Client: Which surface of the Wolbachia pipientis wMel octanoyltransferase does this minibinder cover?

Target: MTEWLISNQLIDYNCAVKSMEEKIQQIHNNSADELVWLLQHPPLYTAGISATADDIVEKLFPIYKTGRGGKHTYHGPGQRIIYLMLNLKKRNKCDIKLYIRDLSKWIINVLKQFNILGEFREDRIGIWVNHNGVEKKIAAFGIRLRKWVTYHGIALNVFPDLSHYKGIIPCGLQGYGVTSMEELGVKVPLSELDDILKKEFYKIF

Starting binder: MIRITLEKKDKVVVIAYDPEDDDDIIDYFEYKLDKNGKPILYGHQYIKKDDSMKKVKEYIKEKGYKLIEIK

In silico complex, binder last:
């Protein structure tokens, strides 16, 4: 059974990480159900393992060091954070590439409900859209896994302040732009998105 | 913490992982340098942490990358 938690408050990054680490230990030990956690963070940057101080253009927000690869990314209000704590061993799906493809299919199906054509690039993880002839990232993946239990997940740009990305890489991502559902002309409350996220989840997971 | 930098012409790959970390997967990024030497994201991959050195050897032996640095 997969449990769903929706937090309407902005959740502290370190508190969220601690909560996920405790939950996945319980899921591994079969003492808790799987969890999908929908939330938002206050404005922040995360630094991956390859990040250096030279990659900061302007420190607008606190920076949290993480174990993920790569450099920096942004989280903040209007970005739907989707943390997934799934037991892939119990699901008989111990395949990381399959998991990423299933996540991609899920988000693409959700975006389709809002007439947004998202695409997956196997060599560039994330969900991409064409905006005014330019390919831009609308959802970022940050996947972690311990003993075949997942944690962390997906950051979907619903209506964040996209200018906040400028503080970590000039004009957005490392060589790619970012976009949001709002920039594409889709204004949707998070509650409506959350309902669609849940419905589409069970068609795939 | 282990950090391995690989280069081929204008392409750079950085594979980093902590052998003591409990996580079983890592991700890494591939960059392409523009004419000014600025890194532009070229690729993003997830692999099993235990396959990290296999992937490094693949870049060296099969894709022609050179090992620049191990920290």
């Amino acid at each position: 059974m997969t449990e769903w938690l929706i937090s309407n408050q902005l959740i502290d990054y370190n508190c969220a990480v601690k909560s996920m680490e405790e939950k996945i230990q319980q899921i591994h030990n079969n003492s808790a159900d799987e969890l999908v956690w929908l939330l938002q963070h206050p404005p922040l940057y995360t630094a991956g393992i390859s990040a250096t101080a030279d990659d900061i253009v302007e420190k607008l927000f606190p920076i949290y060091k993480t174990g993920r690869g790569g450099k920096h990314t942004y989280h903040g209000p209007g970005q739907r954070i989707i943390y997934l704590m799934l037991n892939l061993k119990k699901r008989n799906k111990c395949d990381i590439k399959l998991y990423i493809r299933d996540l991609s299919k899920w988000i693409i199906n959700v975006l389709k409900q809002f007439n947004i054509l998202g695409e997956f690039r196997e060599d560039r993880i994330g969900i991409w859209v064409n905006h005014n002839g330019v390919e831009k990232k609308i959802a970022a993946f940050g996947i972690r896994l311990r003993k075949w239990v997942t944690y962390h997940g997906i950051a979907l740009n619903v209506f964040p302040d996209l200018s906040h990305y400028k503080g970590i890489i000039p004009c957005g991502l490392q060589g790619y732009g970012v976009t949001s559902m709002e920039e594409l002309g889709v204004k949707v409350p998070l509650s409506e998105l959350d309902d669609i996220l849940k419905k589409e989840f069970y068609k795939i997971f | 913490m282990i950090r391995i930098t690989l280069e081929k012409k204008d392409k750079v790959v950085v594979i980093a992982y902590d052998p003591e970390d409990d996580d079983d997967i890592i991700d890494y990024f591939e960059y392409k340098l523009d004419k000014n030497g600025k890194p532009i994201l070229y690729g993003h991959q997830y692999i099993k942490k235990d396959d990290s050195m296999k992937k490094v050897k693949e870049y060296i032996k099969e894709k022609g990358y050179k090992l620049i640095e191990i920290k």

Consultant: It covers an arginine-bearing strand, neighboring hydrophobic side chains and the surrounding loops. All structures and binding effects here are computed, with no experimental measurements behind them. Each trial modifies the incumbent, the best design so far.

Client: What happens with D27E, Y42V and K48L?

Consultant: Predicted binding is essentially unchanged, so the starting design stays. Binder Glu27 preserves a hydrogen bond to target Gly69, and Leu48 settles against target Ile96 and Trp148. Binder Gln45 loses a hydrogen bond, possibly offsetting that packing.

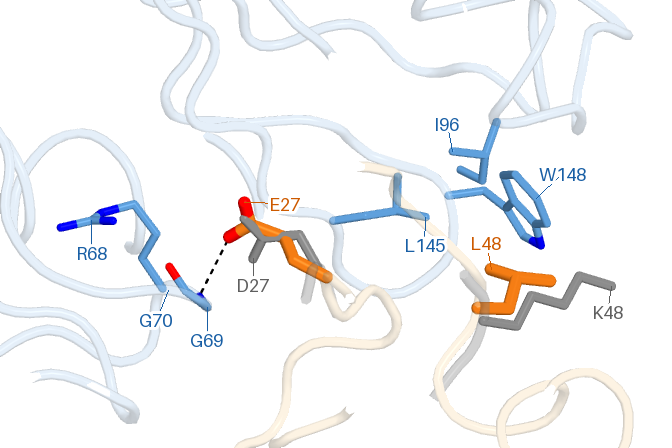
D27E and K48L near target Gly69, Ile96 and Trp148, with old side chains gray, new ones orange and target residues blue. Throughout, dashed lines are the polar contacts of just the one model drawn; the text goes by what most predictions agree on, which may be fewer bonds.

Client: And Y31H, L41E and H44N?

Consultant: Predicted binding again holds level, and nothing carries forward. Binder Asn44 adds a hydrogen bond to target Ile125's backbone, but Glu41 gives up leucine's contacts with target Gln174. His31 only grazes the surface.

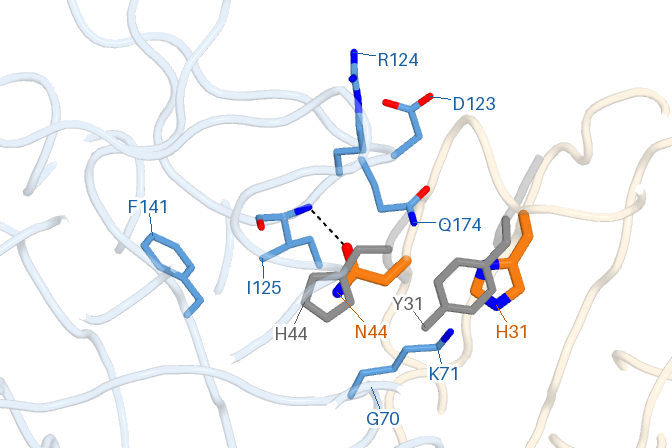
H44N and Y31H with target Lys71, Asp123 and Ile125.

Client: What about D27E, L41P and H44N?

Consultant: This is a slightly better predicted binder and becomes the incumbent. Binder Asn44 again bonds to target Ile125's backbone, which histidine did not. Pro41 rests against target Gly172 instead of Gln174, while Glu27 makes little contact. No substitution can be credited alone.

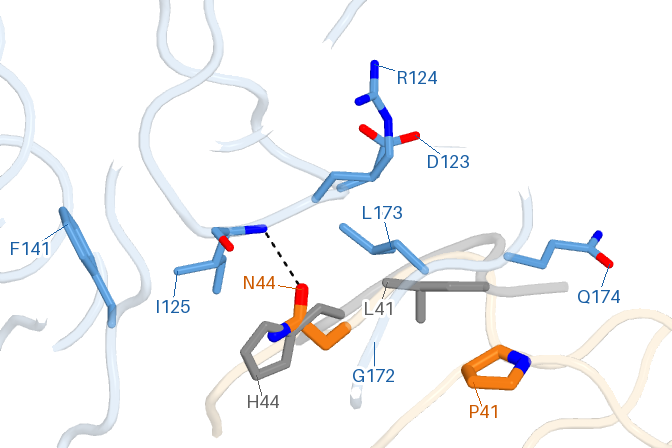
H44N and L41P with target Asp123, Ile125 and Gly172.

Client: How do A16E, Y42V, I47V and S52V fare?

Consultant: They are predicted to strengthen binding, and all are kept. Where alanine hardly reached, binder Glu16 lies against target Ile49 and hydrogen-bonds to Ser50. That longer, polar side chain may explain the gain, since the valines make little or no contact.

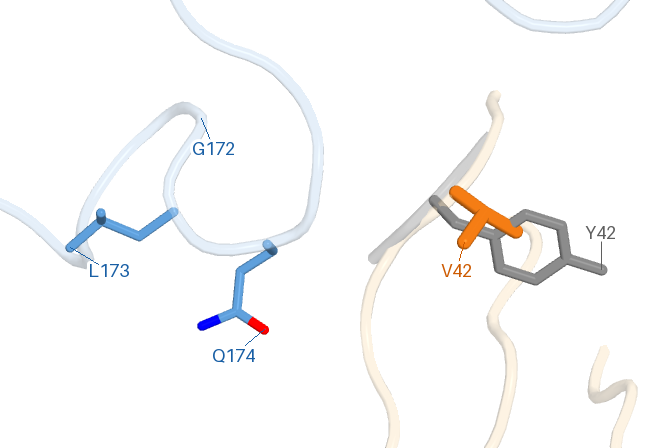
Y42V near target Gly172, Leu173 and Gln174.

Client: What follows from N44Q, Q45D and K48I?

Consultant: They are predicted to weaken binding and are dropped. Binder Gln44 bonds to the backbone of target Phe141 instead of Ile125, and Asp45 loses glutamine's bond to target Glu122. An acid may also sit poorly beside that acidic loop. Ile48, like lysine, touches target Trp148.

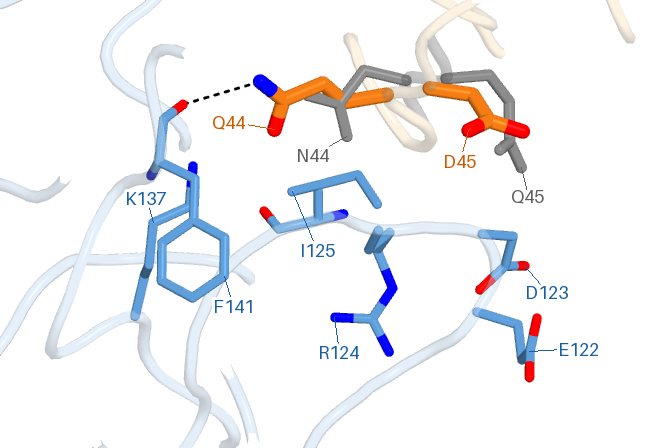
N44Q and Q45D with target Glu122, Ile125 and Phe141.

Client: And D22E, K35E and K48L?

Consultant: This set is predicted to boost binding slightly and carries forward. Binder Glu22, longer than aspartate, forms a salt bridge with target Arg146, while Leu48 adds hydrophobic contact with target Ile96. Either could help; Glu35 has no lasting contact.

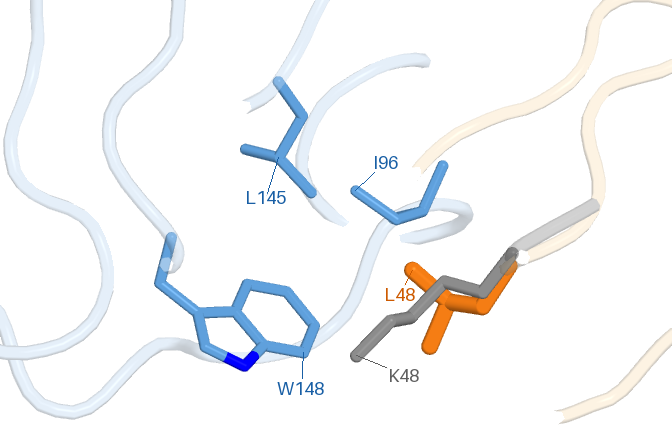
K48L beside target Ile96, Leu145 and Trp148.

Client: What do Y17V, E27H, Q45R and Y46S do?

Consultant: They are predicted to destabilize the complex greatly, so the incumbent stands. Binder Tyr46 nestles among target Ile100, Ile125 and Ile143 and hydrogen-bonds to Ile143's backbone. Small serine loses that hold, a likely cause, though not isolated. Arg45 also forfeits the bond to target Glu122, while His27 gains one to target Ile143.

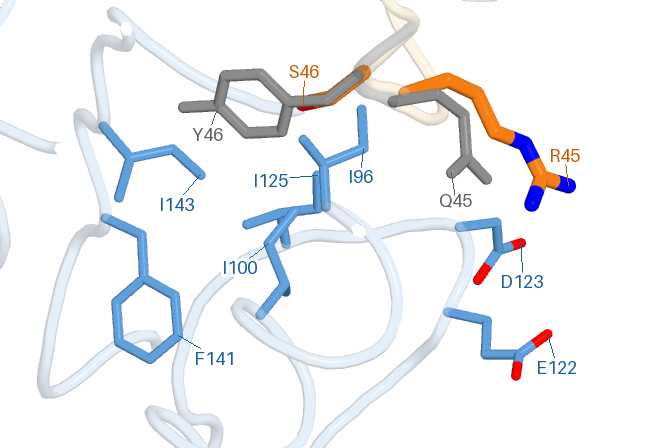
Y46S and Q45R with target Ile100, Asp123, Ile125 and Ile143.

Client: How about I25V, V47I and D50E?

Consultant: Predicted binding is much the same, and they are not kept. Binder Val25 loses isoleucine's contact with target Ile143 but retains Ile96, Arg144 and Leu145, which may suffice. Neither of the other positions engages the target.

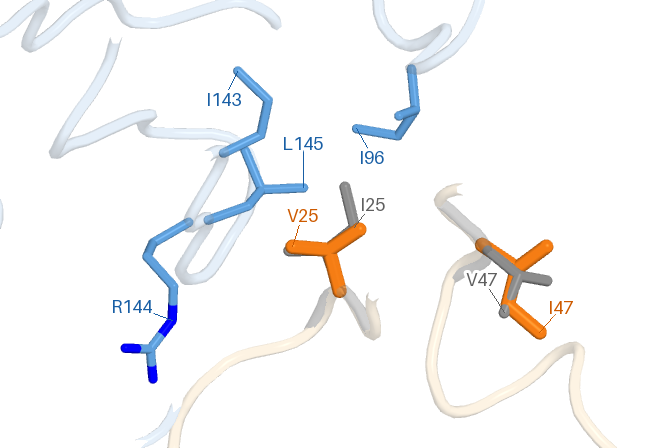
I25V and V47I with target Ile96, Ile143 and Leu145.

Client: And the trial with E16Y, D24E, E27N and Q45H?

Consultant: It yields a poorer predicted binder, which is set aside. Binder Glu24 preserves aspartate's hydrogen bonds, and Tyr16 still meets target Ile49, but His45 loses the bond to target Glu122. That loss, or removing the acids at binder positions 16 and 27, might matter.

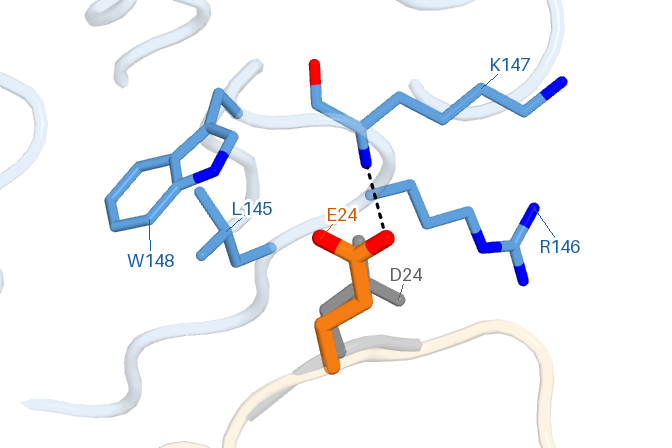
D24E beside target Leu145, Arg146 and Lys147.

Client: What comes of D24W, K38W and G43R?

Consultant: They are predicted to diminish binding sharply and are discarded. Binder Trp24 adds packing but loses aspartate's bond to target Lys147's backbone. Arg43 forms a salt bridge with target Asp123, yet binder Asn44 loses its backbone pairing there, suggesting that replacing glycine disturbs the strand. Trp38 makes no lasting contact.

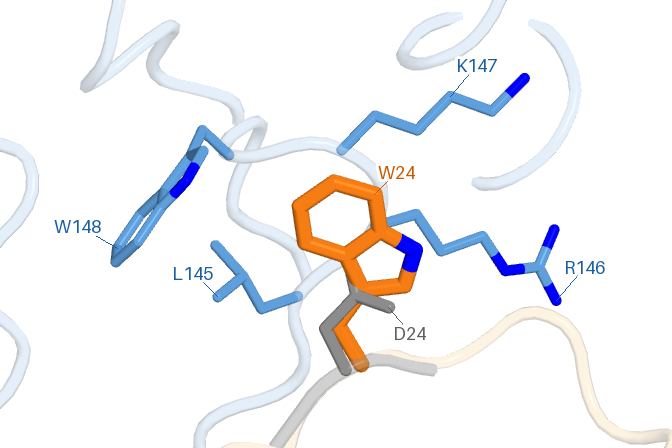
D24W beside target Leu145, Lys147 and Trp148.

Client: What about I25V, E30S and I70Y?

Consultant: These are predicted to stabilize the complex slightly, giving a new incumbent. Binder Val25 again gives up target Ile143, and Tyr46 regains a bond to target Phe141's backbone. Both also happened in the earlier, neutral I25V trial, and binder Ser30 and Tyr70 lack steady contacts, so the gain is unexplained.

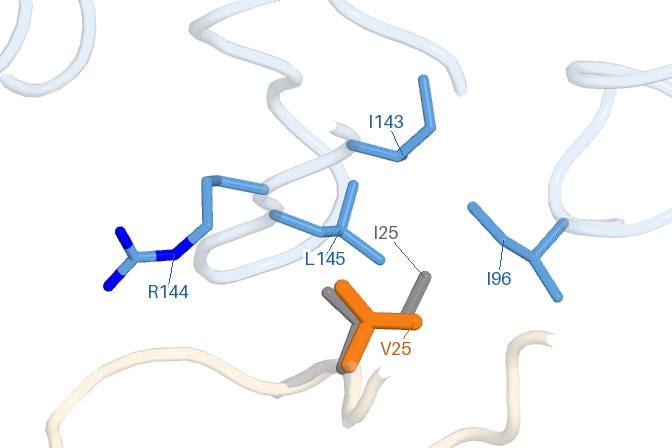
I25V among target Ile96, Ile143, Arg144 and Leu145.

Client: And V25I, N44E, Q45R and K71R?

Consultant: Together they are predicted to weaken binding, and none is kept. Binder Ile25 recovers target Ile143, but Glu44 loses asparagine's bond to target Ile125 and brings a possibly unfavorable charge near Asp123. Binder Arg45 touches that aspartate without forming a salt bridge.

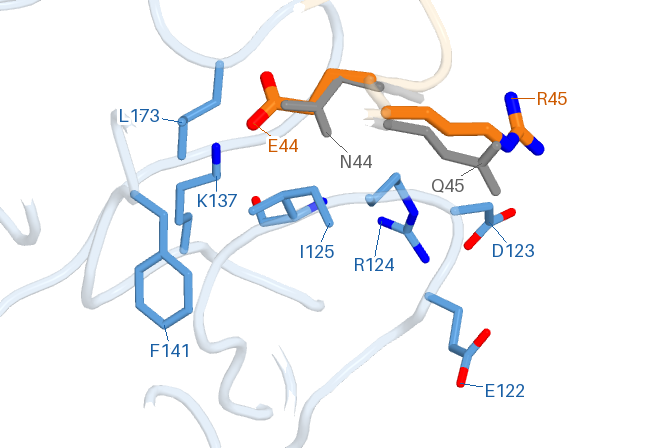
N44E and Q45R near target Glu122, Asp123 and Ile125.

Client: How do E7R, V25I, V42Y and K71R compare?

Consultant: Predicted binding hardly moves, so the incumbent remains. Binder Ile25 reaches target Ile143 and Tyr42's backbone bonds to target Gln174, but binder Asp21 loses its salt bridge to target Arg144, perhaps cancelling those gains. Neither new arginine engages the target.

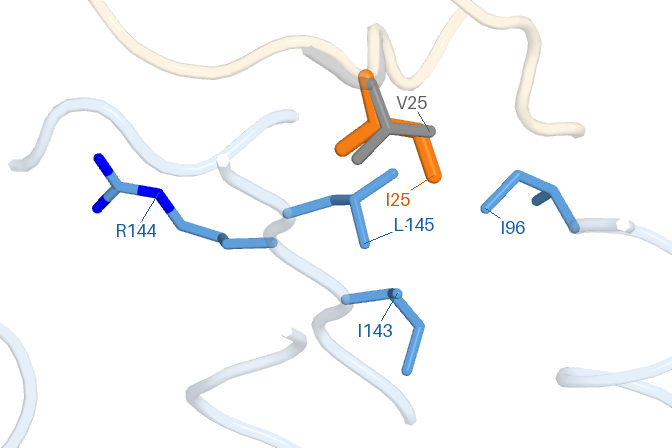
V25I among target Ile96, Ile143, Arg144 and Leu145.

Client: What about E35K, V42Y and N44Q?

Consultant: The result is a poorer predicted binder and is not adopted. Binder Tyr42 gains bonds to target Asp123 and Arg124, but Gln44 shifts its backbone pairing from target Asp123 to Ile125, and binder Asp21's salt bridge disappears. The longer amide may displace the strand.

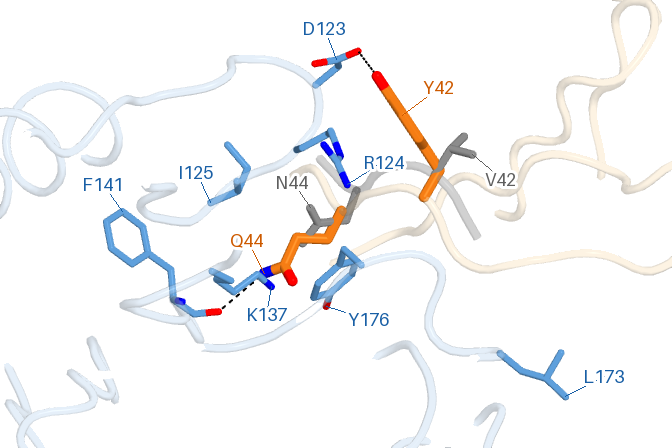
N44Q and V42Y with target Asp123, Arg124, Ile125 and Phe141.

Client: Which design is best overall?

Consultant: The incumbent carrying A16E, D22E, I25V, D27E, E30S, K35E, L41P, Y42V, H44N, I47V, K48L, S52V and I70Y, a far better predicted binder than the start.

Its sequence: MIRITLEKKDKVVVIEYDPEDEDDVIEYFSYKLDENGKPIPVGNQYVLKDDVMKKVKEYIKEKGYKLIEYK

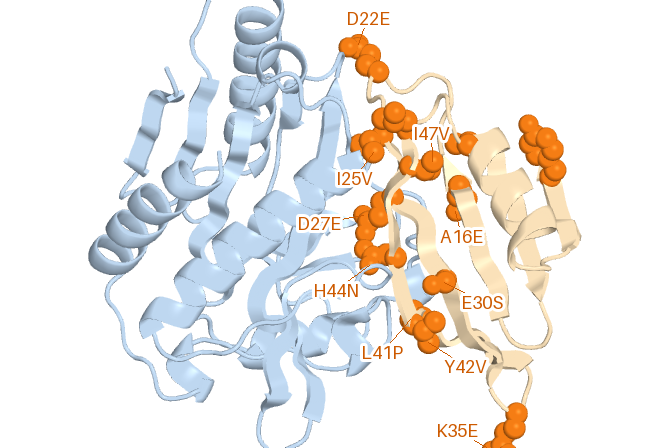
The final complex, target pale blue and binder pale orange, with side chains that differ from the start as orange spheres.

Client: What does this target want from a binder?

Consultant: The predictions favor an acidic binder loop at positions 21 to 24, facing target Arg144 and Arg146, and tyrosine at 46, combining hydrophobic packing with hydrogen bonds to the target backbone. They also favor Asn44 and Gln45 along the target's Asp123 loop, Glu16 beside target Ser50, and valine or isoleucine at 25. Binder Leu48 suits target Trp148, and Phe29, never varied, covers target Gly69 and Gly70.

They disfavor designs that shrink binder Tyr46 to serine, lengthen Asn44, replace Gln45, or add bulk at 24 and 43 together. Because substitutions came in groups, each preference remains an inference.